The target is a DUF4216 domain-containing protein from Dendrobium catenatum.

Target sequence: MRKVKTWPIYIVNGFRFHTKSWSEGRKTENCGVCVSGNTHEEDECDYYDILNEVLDLEYTGEDENFVCLFNCQWYDTVQNRGTRVHPVYGLVDIKHSRRYGKFDPFVLASQAIQVYFSKYPSGRRDKQDWLAVIKIKARGIIDQ

Starting minibinder: HPERLLEELLKQAREFRRDAKELIKGKRKGGRGDRQELFFLMHRNQVALLVALISAGVSEEEAQRIAQEAKERFKSLLQ

Modelled complex:
């Protein structure tokens, strides 16, 4: 027998993720997701998402056999279309209104990195459609 | 509906080879966005393979190892 459960909050690898719907109306927006294209290569880009659902799949017979999937809305991360990188400081901006619509893959929760998408002040007209990406440090990994 | 999710993921895994060949052909024609399409296709296949292995009784640790090895082998063939 197989079960699918959903969660509004999921903790993994020292990150506390919230779904977008849980975050609406609250001060903290913890629904930003980053997936690395290649963990150890210098020329890779990261991919960015908004977390919509946490799907926890449990398989009967062994209670430790489960996988958690994030159902996300993916940003367009093509350079100079949906993302841009500051040439000196390396700050990444993502275009708020632009999505990537092919394949729509799930994210393995164990591979997710938490990010925060920060609005620029309203006086920055060259940044009005853009969010700054801030990577969150993982905390509370205790099983060492 | 967990069985329908599993069936869809297994279908995606079986279609991976065809979809990958089509993407490589498009990449050679210089299509913009090829890197994100390739990453999405490979990532989708990795997720589907992992779920299929776990549903077949393979431990999560072993399934992750197998799925990661398959991903790395495919990446090397694209180089």
């Amino acid at each position: 027998m197989r079960k699918v459960k959903t969660w509004p909050i999921y903790i993994v690898n020292g990150f506390r993720f919230h779904t977008k719907s849980w975050s609406e109306g609250r001060k903290t927006e913890n629904c930003g997701v980053c997936v690395s294209g290649n963990t150890h290569e210098e020329d890779e880009c990261d991919y960015y998402d908004i977390l919509n659902e946490v799907l926890d799949l449990e398989y009967t017979g062994e209670d430790e056999n489960f996988v958690c999937l994030f159902n996300c809305q993916w940003y367009d991360t093509v350079q100079n279309r949906g993302t841009r990188v500051h040439p000196v400081y390396g700050l990444v901006d993502i275009k708020h209104s632009r999505r990537y619509g092919k394949f729509d893959p799930f994210v393995l929760a164990s591979q997710a990195i938490q990010v925060y998408f920060s609005k620029y002040p309203s006086g920055r007209r060259d940044k009005q459609d853009w969010l700054a990406v801030i990577k969150i440090k993982a905390r509370g990994i205790i099983d060492q | 509906h967990p069985e329908r999710l599993l069936e869809e993921l297994l279908k995606q895994a079986r279609e991976f080879r065809r979809d990958a060949k089509e993407l490589i052909k498009g990449k050679r024609k210089g299509g913009r966005g090829d890197r994100q399409e390739l990453f999405f296709l490979m990532h989708r296949n990795q997720v589907a393979l992992l779920v299929a292995l776990i549903s077949a009784g393979v431990s999560e640790e072993e399934a992750q190892r197998i799925a990661q090895e398959a991903k790395e082998r495919f990446k090397s063939l694209l180089q």

All structures and binding outcomes here are computed predictions, not laboratory measurements.

Step 1 changes the binder's arginine 32 to lysine and glutamine 36 to arginine. Arg32, in a loop, touches target Val78, while Gln36, on helix 2, lies against target Tyr47 and Tyr100 and hydrogen-bonds to Thr77 and the Tyr75 backbone. Given these changes, the model would expect essentially unaltered binding. Lys32 finds no steady partner and Arg36 only grazes the target, suggesting that the lost contacts are dispensable here. The starting design remains the current lead.

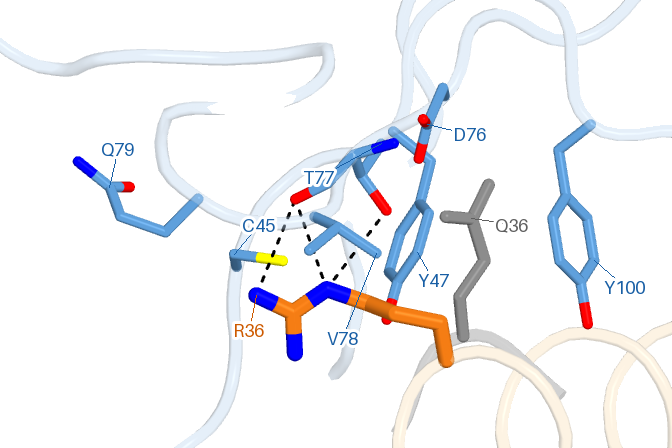
Glutamine 36 to arginine, with the old side chain gray, the new one orange, and target residues including Tyr47, Thr77 and Tyr100 blue. Only one of the repeated predictions is pictured each time, with dashes for its possible hydrogen bonds; a bond that most other predictions lack is treated as absent in the text.

Step 2 changes phenylalanine 40 to aspartate on helix 2, where the ring sits among target Tyr47, Trp74, Tyr100, Phe103 and Pro105. Predicted binding under this change is severely impaired. The model cannot place the binder reliably, probably because burying a charge in this aromatic pocket is costly.

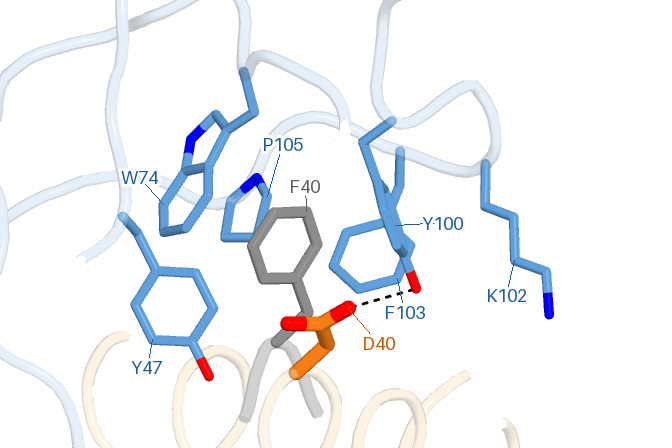
Phenylalanine 40 to aspartate, with target Tyr47, Trp74, Tyr100 and Phe103.

Step 3 changes that same pocket residue, phenylalanine 40, to methionine, and histidine 43 to asparagine. His43 touches target Pro105 and hydrogen-bonds to the Phe106 backbone. If both are introduced, binding is predicted to stay about the same. Met40 rests on target Trp74 and Tyr100 and Asn43 keeps the backbone bond, so each seems to cover part of its predecessor's role.

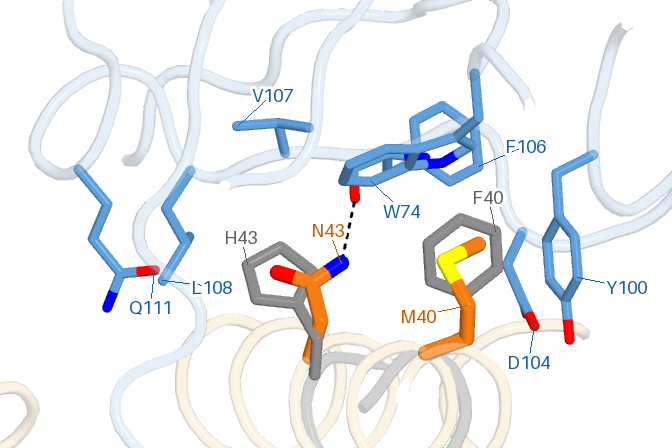
Phenylalanine 40 to methionine and histidine 43 to asparagine, with target Trp74, Tyr100 and Phe106.

Step 4 changes glycine 57 to alanine, in a binder loop that brushes target Asn65. Given this change, the model would expect greatly diminished binding. No reliable placement emerges. So faint a contact does not explain the loss; the loop may need a backbone shape that only glycine adopts easily.

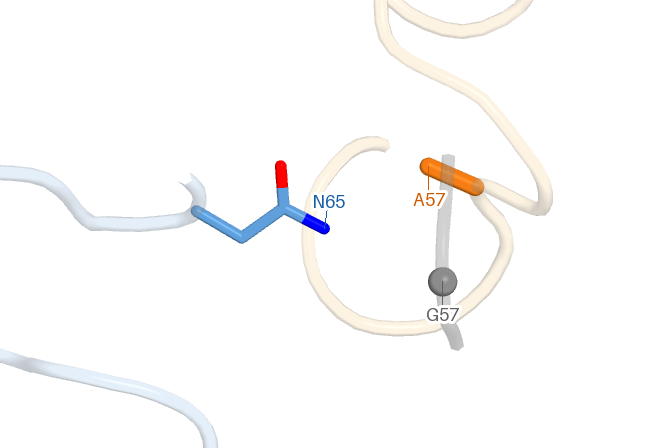
Glycine 57 to alanine, overlaid on the earlier design's pose beside target Asn65.

Step 5 changes arginine 44 to lysine on helix 2, where it lies across target Phe103 and Pro105. Modelled binding under this change is preserved. Lys44 keeps only the Phe103 contact, and binder Glu37 now also reaches that ring. Another long, positive side chain apparently suffices.

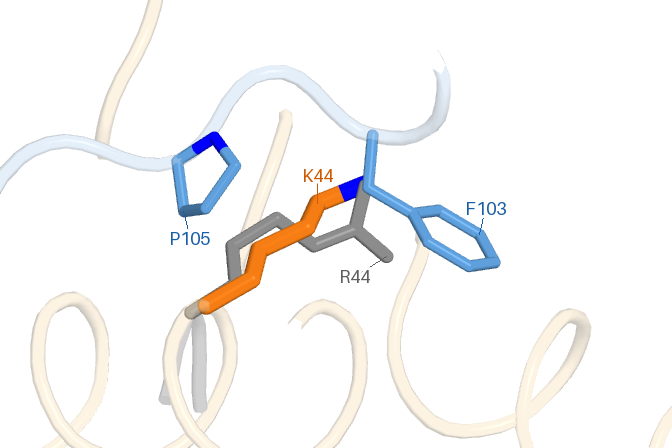
Arginine 44 to lysine, with target Phe103 and Pro105.

Step 6 changes leucine 5 to glutamate and phenylalanine 40 to tyrosine. Leu5, on helix 1, touches target Leu57 and Phe106, and Phe40 fills the aromatic pocket. If both are introduced, binding is predicted to weaken. The binder's placement becomes uncertain. Each change brings a polar group to a largely nonpolar surface, and either could be responsible.

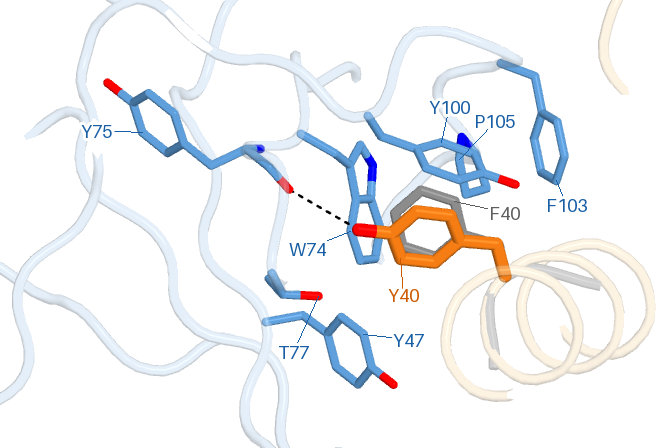
Phenylalanine 40 to tyrosine, with target Tyr47, Trp74 and Tyr100.

Step 7 changes phenylalanine 40 to methionine alone, again replacing the ring in the target's aromatic pocket. Given this change, the model would expect improved binding, and the variant becomes the current lead. Met40 contacts target Trp74, Tyr100, Phe103 and Pro105. Binder Lys75 gains a salt bridge to target Glu41, while binder Val47 and Val51 lose some packing. A flexible nonpolar chain may fit the pocket better than a rigid ring, a benefit that Asn43 seems to offset in step 3.

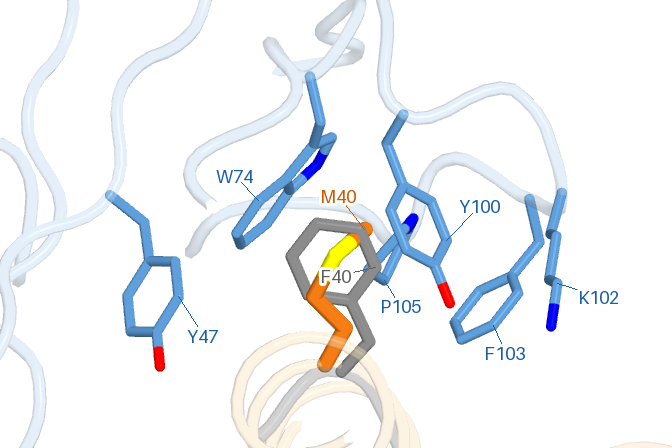
Phenylalanine 40 to methionine, with target Trp74, Tyr100, Phe103 and Pro105.

Step 8 changes glutamate 37 to alanine and valine 51 to glutamate, both on helix 2. Glu37 forms a salt bridge with target Lys102, and Val51 touches target Tyr59 and Leu69. Predicted binding under this pair is sharply impaired. The model finds no dependable arrangement, which could reflect the missing salt bridge, the new charge on a nonpolar patch, or both.

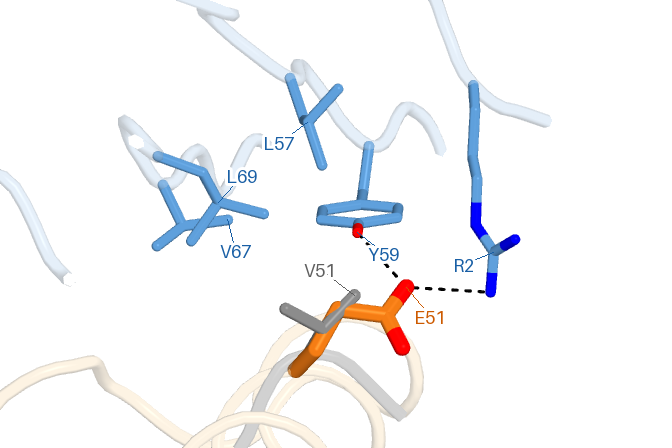
Valine 51 to glutamate, with target Leu57, Tyr59 and Leu69.

Step 9 changes glycine 33 to glutamate and valine 58 to isoleucine, loop residues that skim target Val78 and Asn65 respectively. If both are introduced, binding is expected to stay about the same. Glu33 forms a salt bridge with target Arg81, and Ile58 remains peripheral. Competition from water may limit the value of a charge pair at the rim.

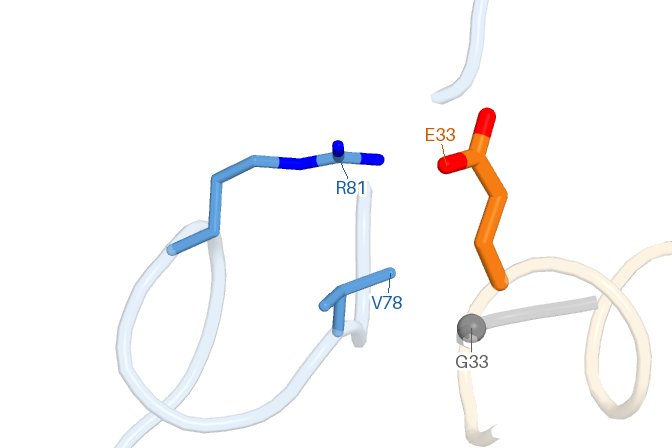
Glycine 33 to glutamate, with target Val78 and Arg81.

Step 10 changes leucine 6 to methionine and arginine 44 to glutamine. Leu6, on helix 1, scarcely reaches target Met1 and Tyr59, while Arg44 covers target Phe103 and Pro105. Given these changes, the model would expect similar binding. Met6 settles against target Tyr59 and Gln44 retains the arginine's partners, suggesting that position 44 supplies packing more than charge.

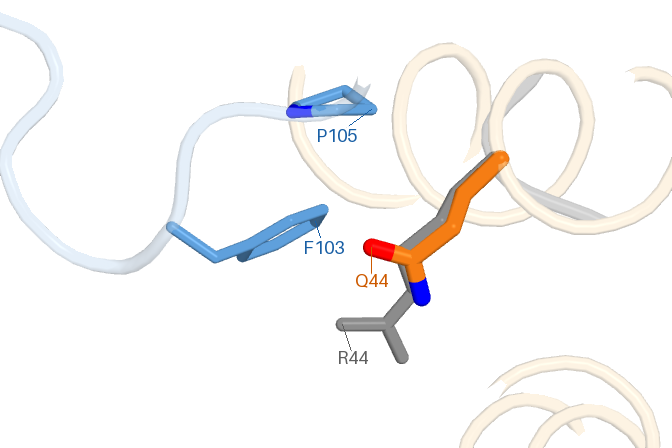
Arginine 44 to glutamine, with target Phe103 and Pro105.

Step 11 changes leucine 50 to aspartate, where helix 2 meets target Leu108. Computed binding under this change is preserved. Asp50 keeps that contact, and binder Glu60 and Gln64 gain hydrogen bonds to target Ser110. These may compensate as binder Val47 leaves target Leu108 and binder Lys75 loses its salt bridge.

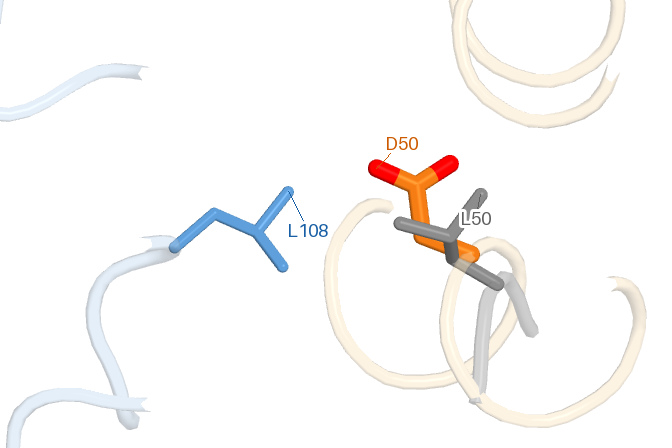
Leucine 50 to aspartate, with target Leu108.

Step 12 changes leucine 9 to valine and methionine 40 to arginine. Leu9, on helix 1, touches target Phe106, and Met40 occupies the aromatic pocket. If both are introduced, binding is predicted to weaken. Val9 keeps its partner, and Arg40 stays in the pocket, hydrogen-bonding to the target's Tyr75 backbone in place of binder Gln36. Binder Leu5 loses target Leu57, and binder Arg35 its salt bridge to target Asp43. Buried charge is a plausible cause, though the smaller valine may contribute.

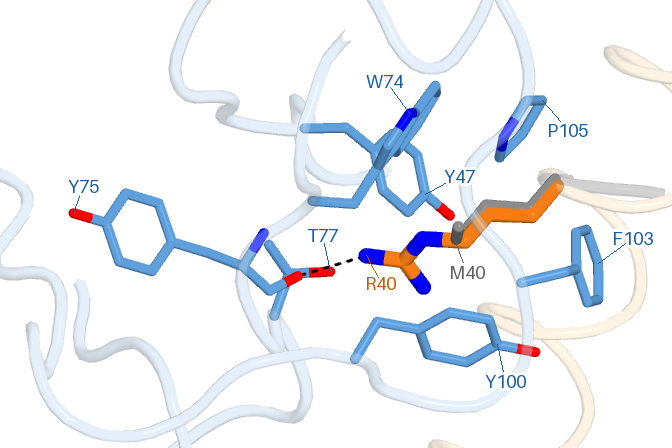
Methionine 40 to arginine, with target Trp74, Tyr75 and Tyr100.

Step 13 changes valine 51 to leucine and lysine 75 to asparagine. Val51 touches target Tyr59 and Leu69, and Lys75, on helix 3, pairs with target Glu41. Given these changes, the model would expect roughly unaltered binding. Leu51 makes only glancing contact and Asn75 has no steady partner. Helix 1 trades its Leu5 contacts for new ones with target Thr6 and Glu53, perhaps balancing the losses.

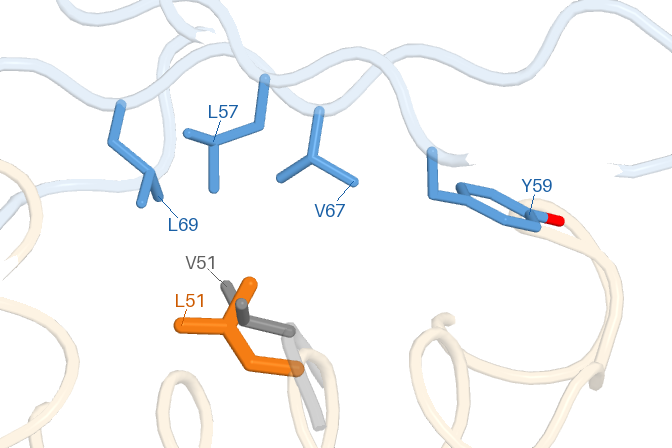
Valine 51 to leucine, with target Leu57, Tyr59, Val67 and Leu69.

Step 14 changes phenylalanine 39 to leucine and leucine 50 to tyrosine on helix 2. Phe39 lies against target Val35, Gly37, Tyr47 and Trp74, and Leu50 against target Leu108. Predicted binding under this pair is improved, and both join Met40 in the current lead. Leu39 touches target Glu44 instead, Tyr50 stays on target Leu108, and binder Glu37 gains a backbone hydrogen bond to target Tyr100. Less bulk at 39 may let the helix seat better, but this step cannot separate the two changes.

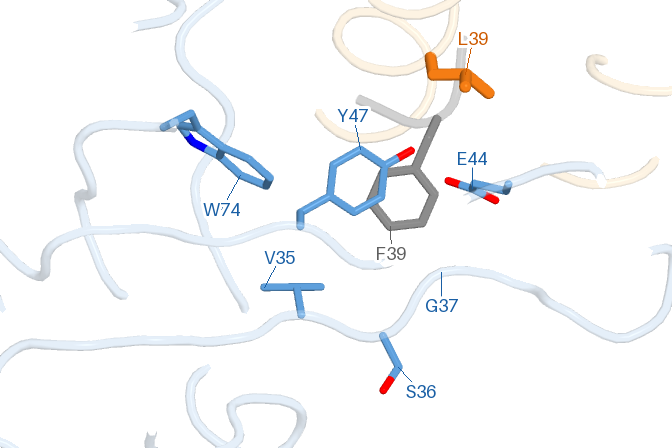
Phenylalanine 39 to leucine, with target Val35, Glu44, Tyr47 and Trp74.

Step 15 changes histidine 43 to asparagine and isoleucine 54 to arginine, also on helix 2. His43 now touches target Trp74 and Pro105, and Ile54 touches target Tyr59 and Val67. If both are introduced, binding is predicted to improve, so they enter the current lead. Asn43 keeps only target Pro105 and Arg54 only target Val67. The contacts do not explain the gain, and neither change can take sole credit.

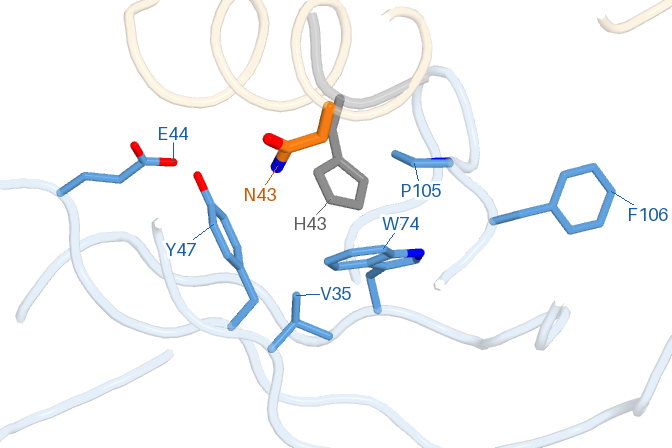
Histidine 43 to asparagine, with target Trp74, Pro105 and Phe106.

Step 16 changes leucine 39 to phenylalanine, restoring the ring where Leu39 touches target Glu44. Given this change, the model would expect diminished binding. Phe39 regains target Val35, Gly37, Tyr47 and Trp74, but the binder shifts, and its Leu23, Met40 and Asn43 lose target Phe103, Tyr47 and Pro105 respectively. This isolated change supports leucine at 39, probably because the ring's own packing compromises the overall fit.

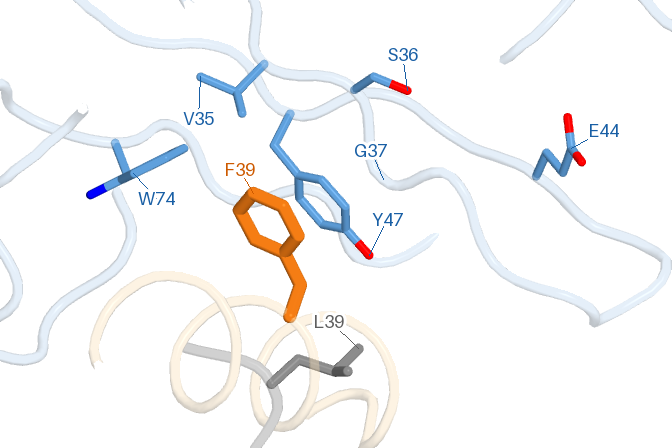
Leucine 39 to phenylalanine, with target Val35, Glu44, Tyr47 and Trp74.

The best design is that of step 15, carrying Leu39, Met40, Asn43, Tyr50 and Arg54. Its predicted binding is far better than that of the starting design, and its interface is modelled with confidence.

Final sequence: HPERLLEELLKQAREFRRDAKELIKGKRKGGRGDRQELLMLMNRNQVALYVALRSAGVSEEEAQRIAQEAKERFKSLLQ

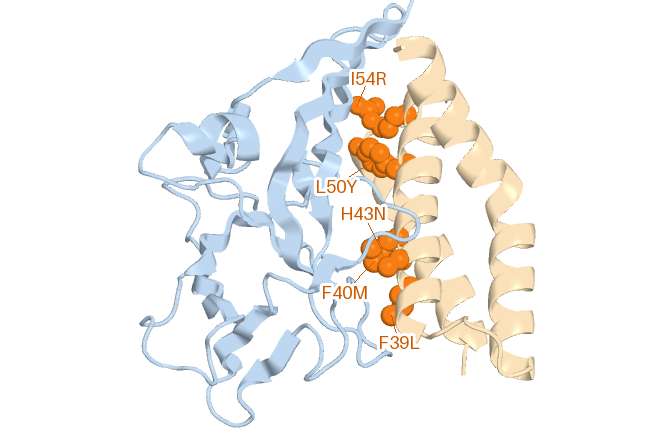
The final complex, with the target pale blue, the binder pale orange, and side chains that differ from the start as orange spheres.

The predictions favor an interface carried by binder helix 2, with a flexible nonpolar methionine at 40 among target Tyr47, Trp74, Tyr100 and Pro105, and leucine rather than phenylalanine at 39. Position 44 accepts several long side chains against target Phe103. Binder Val47 and Tyr50 cover target Leu108, although Tyr50, like Asn43 and Arg54, is supported only as part of a pair. Around this core, the best design keeps nonpolar Leu5 and Leu9 on target Phe106, acidic Glu37 beside target Lys102, and basic Lys71 and Lys75 beside target Glu44.

The predictions argue most directly against aspartate at binder position 40 and alanine in place of Gly57. Paired changes also caution against arginine at 40, glutamate at 5 or 51, and removing the charge at 37.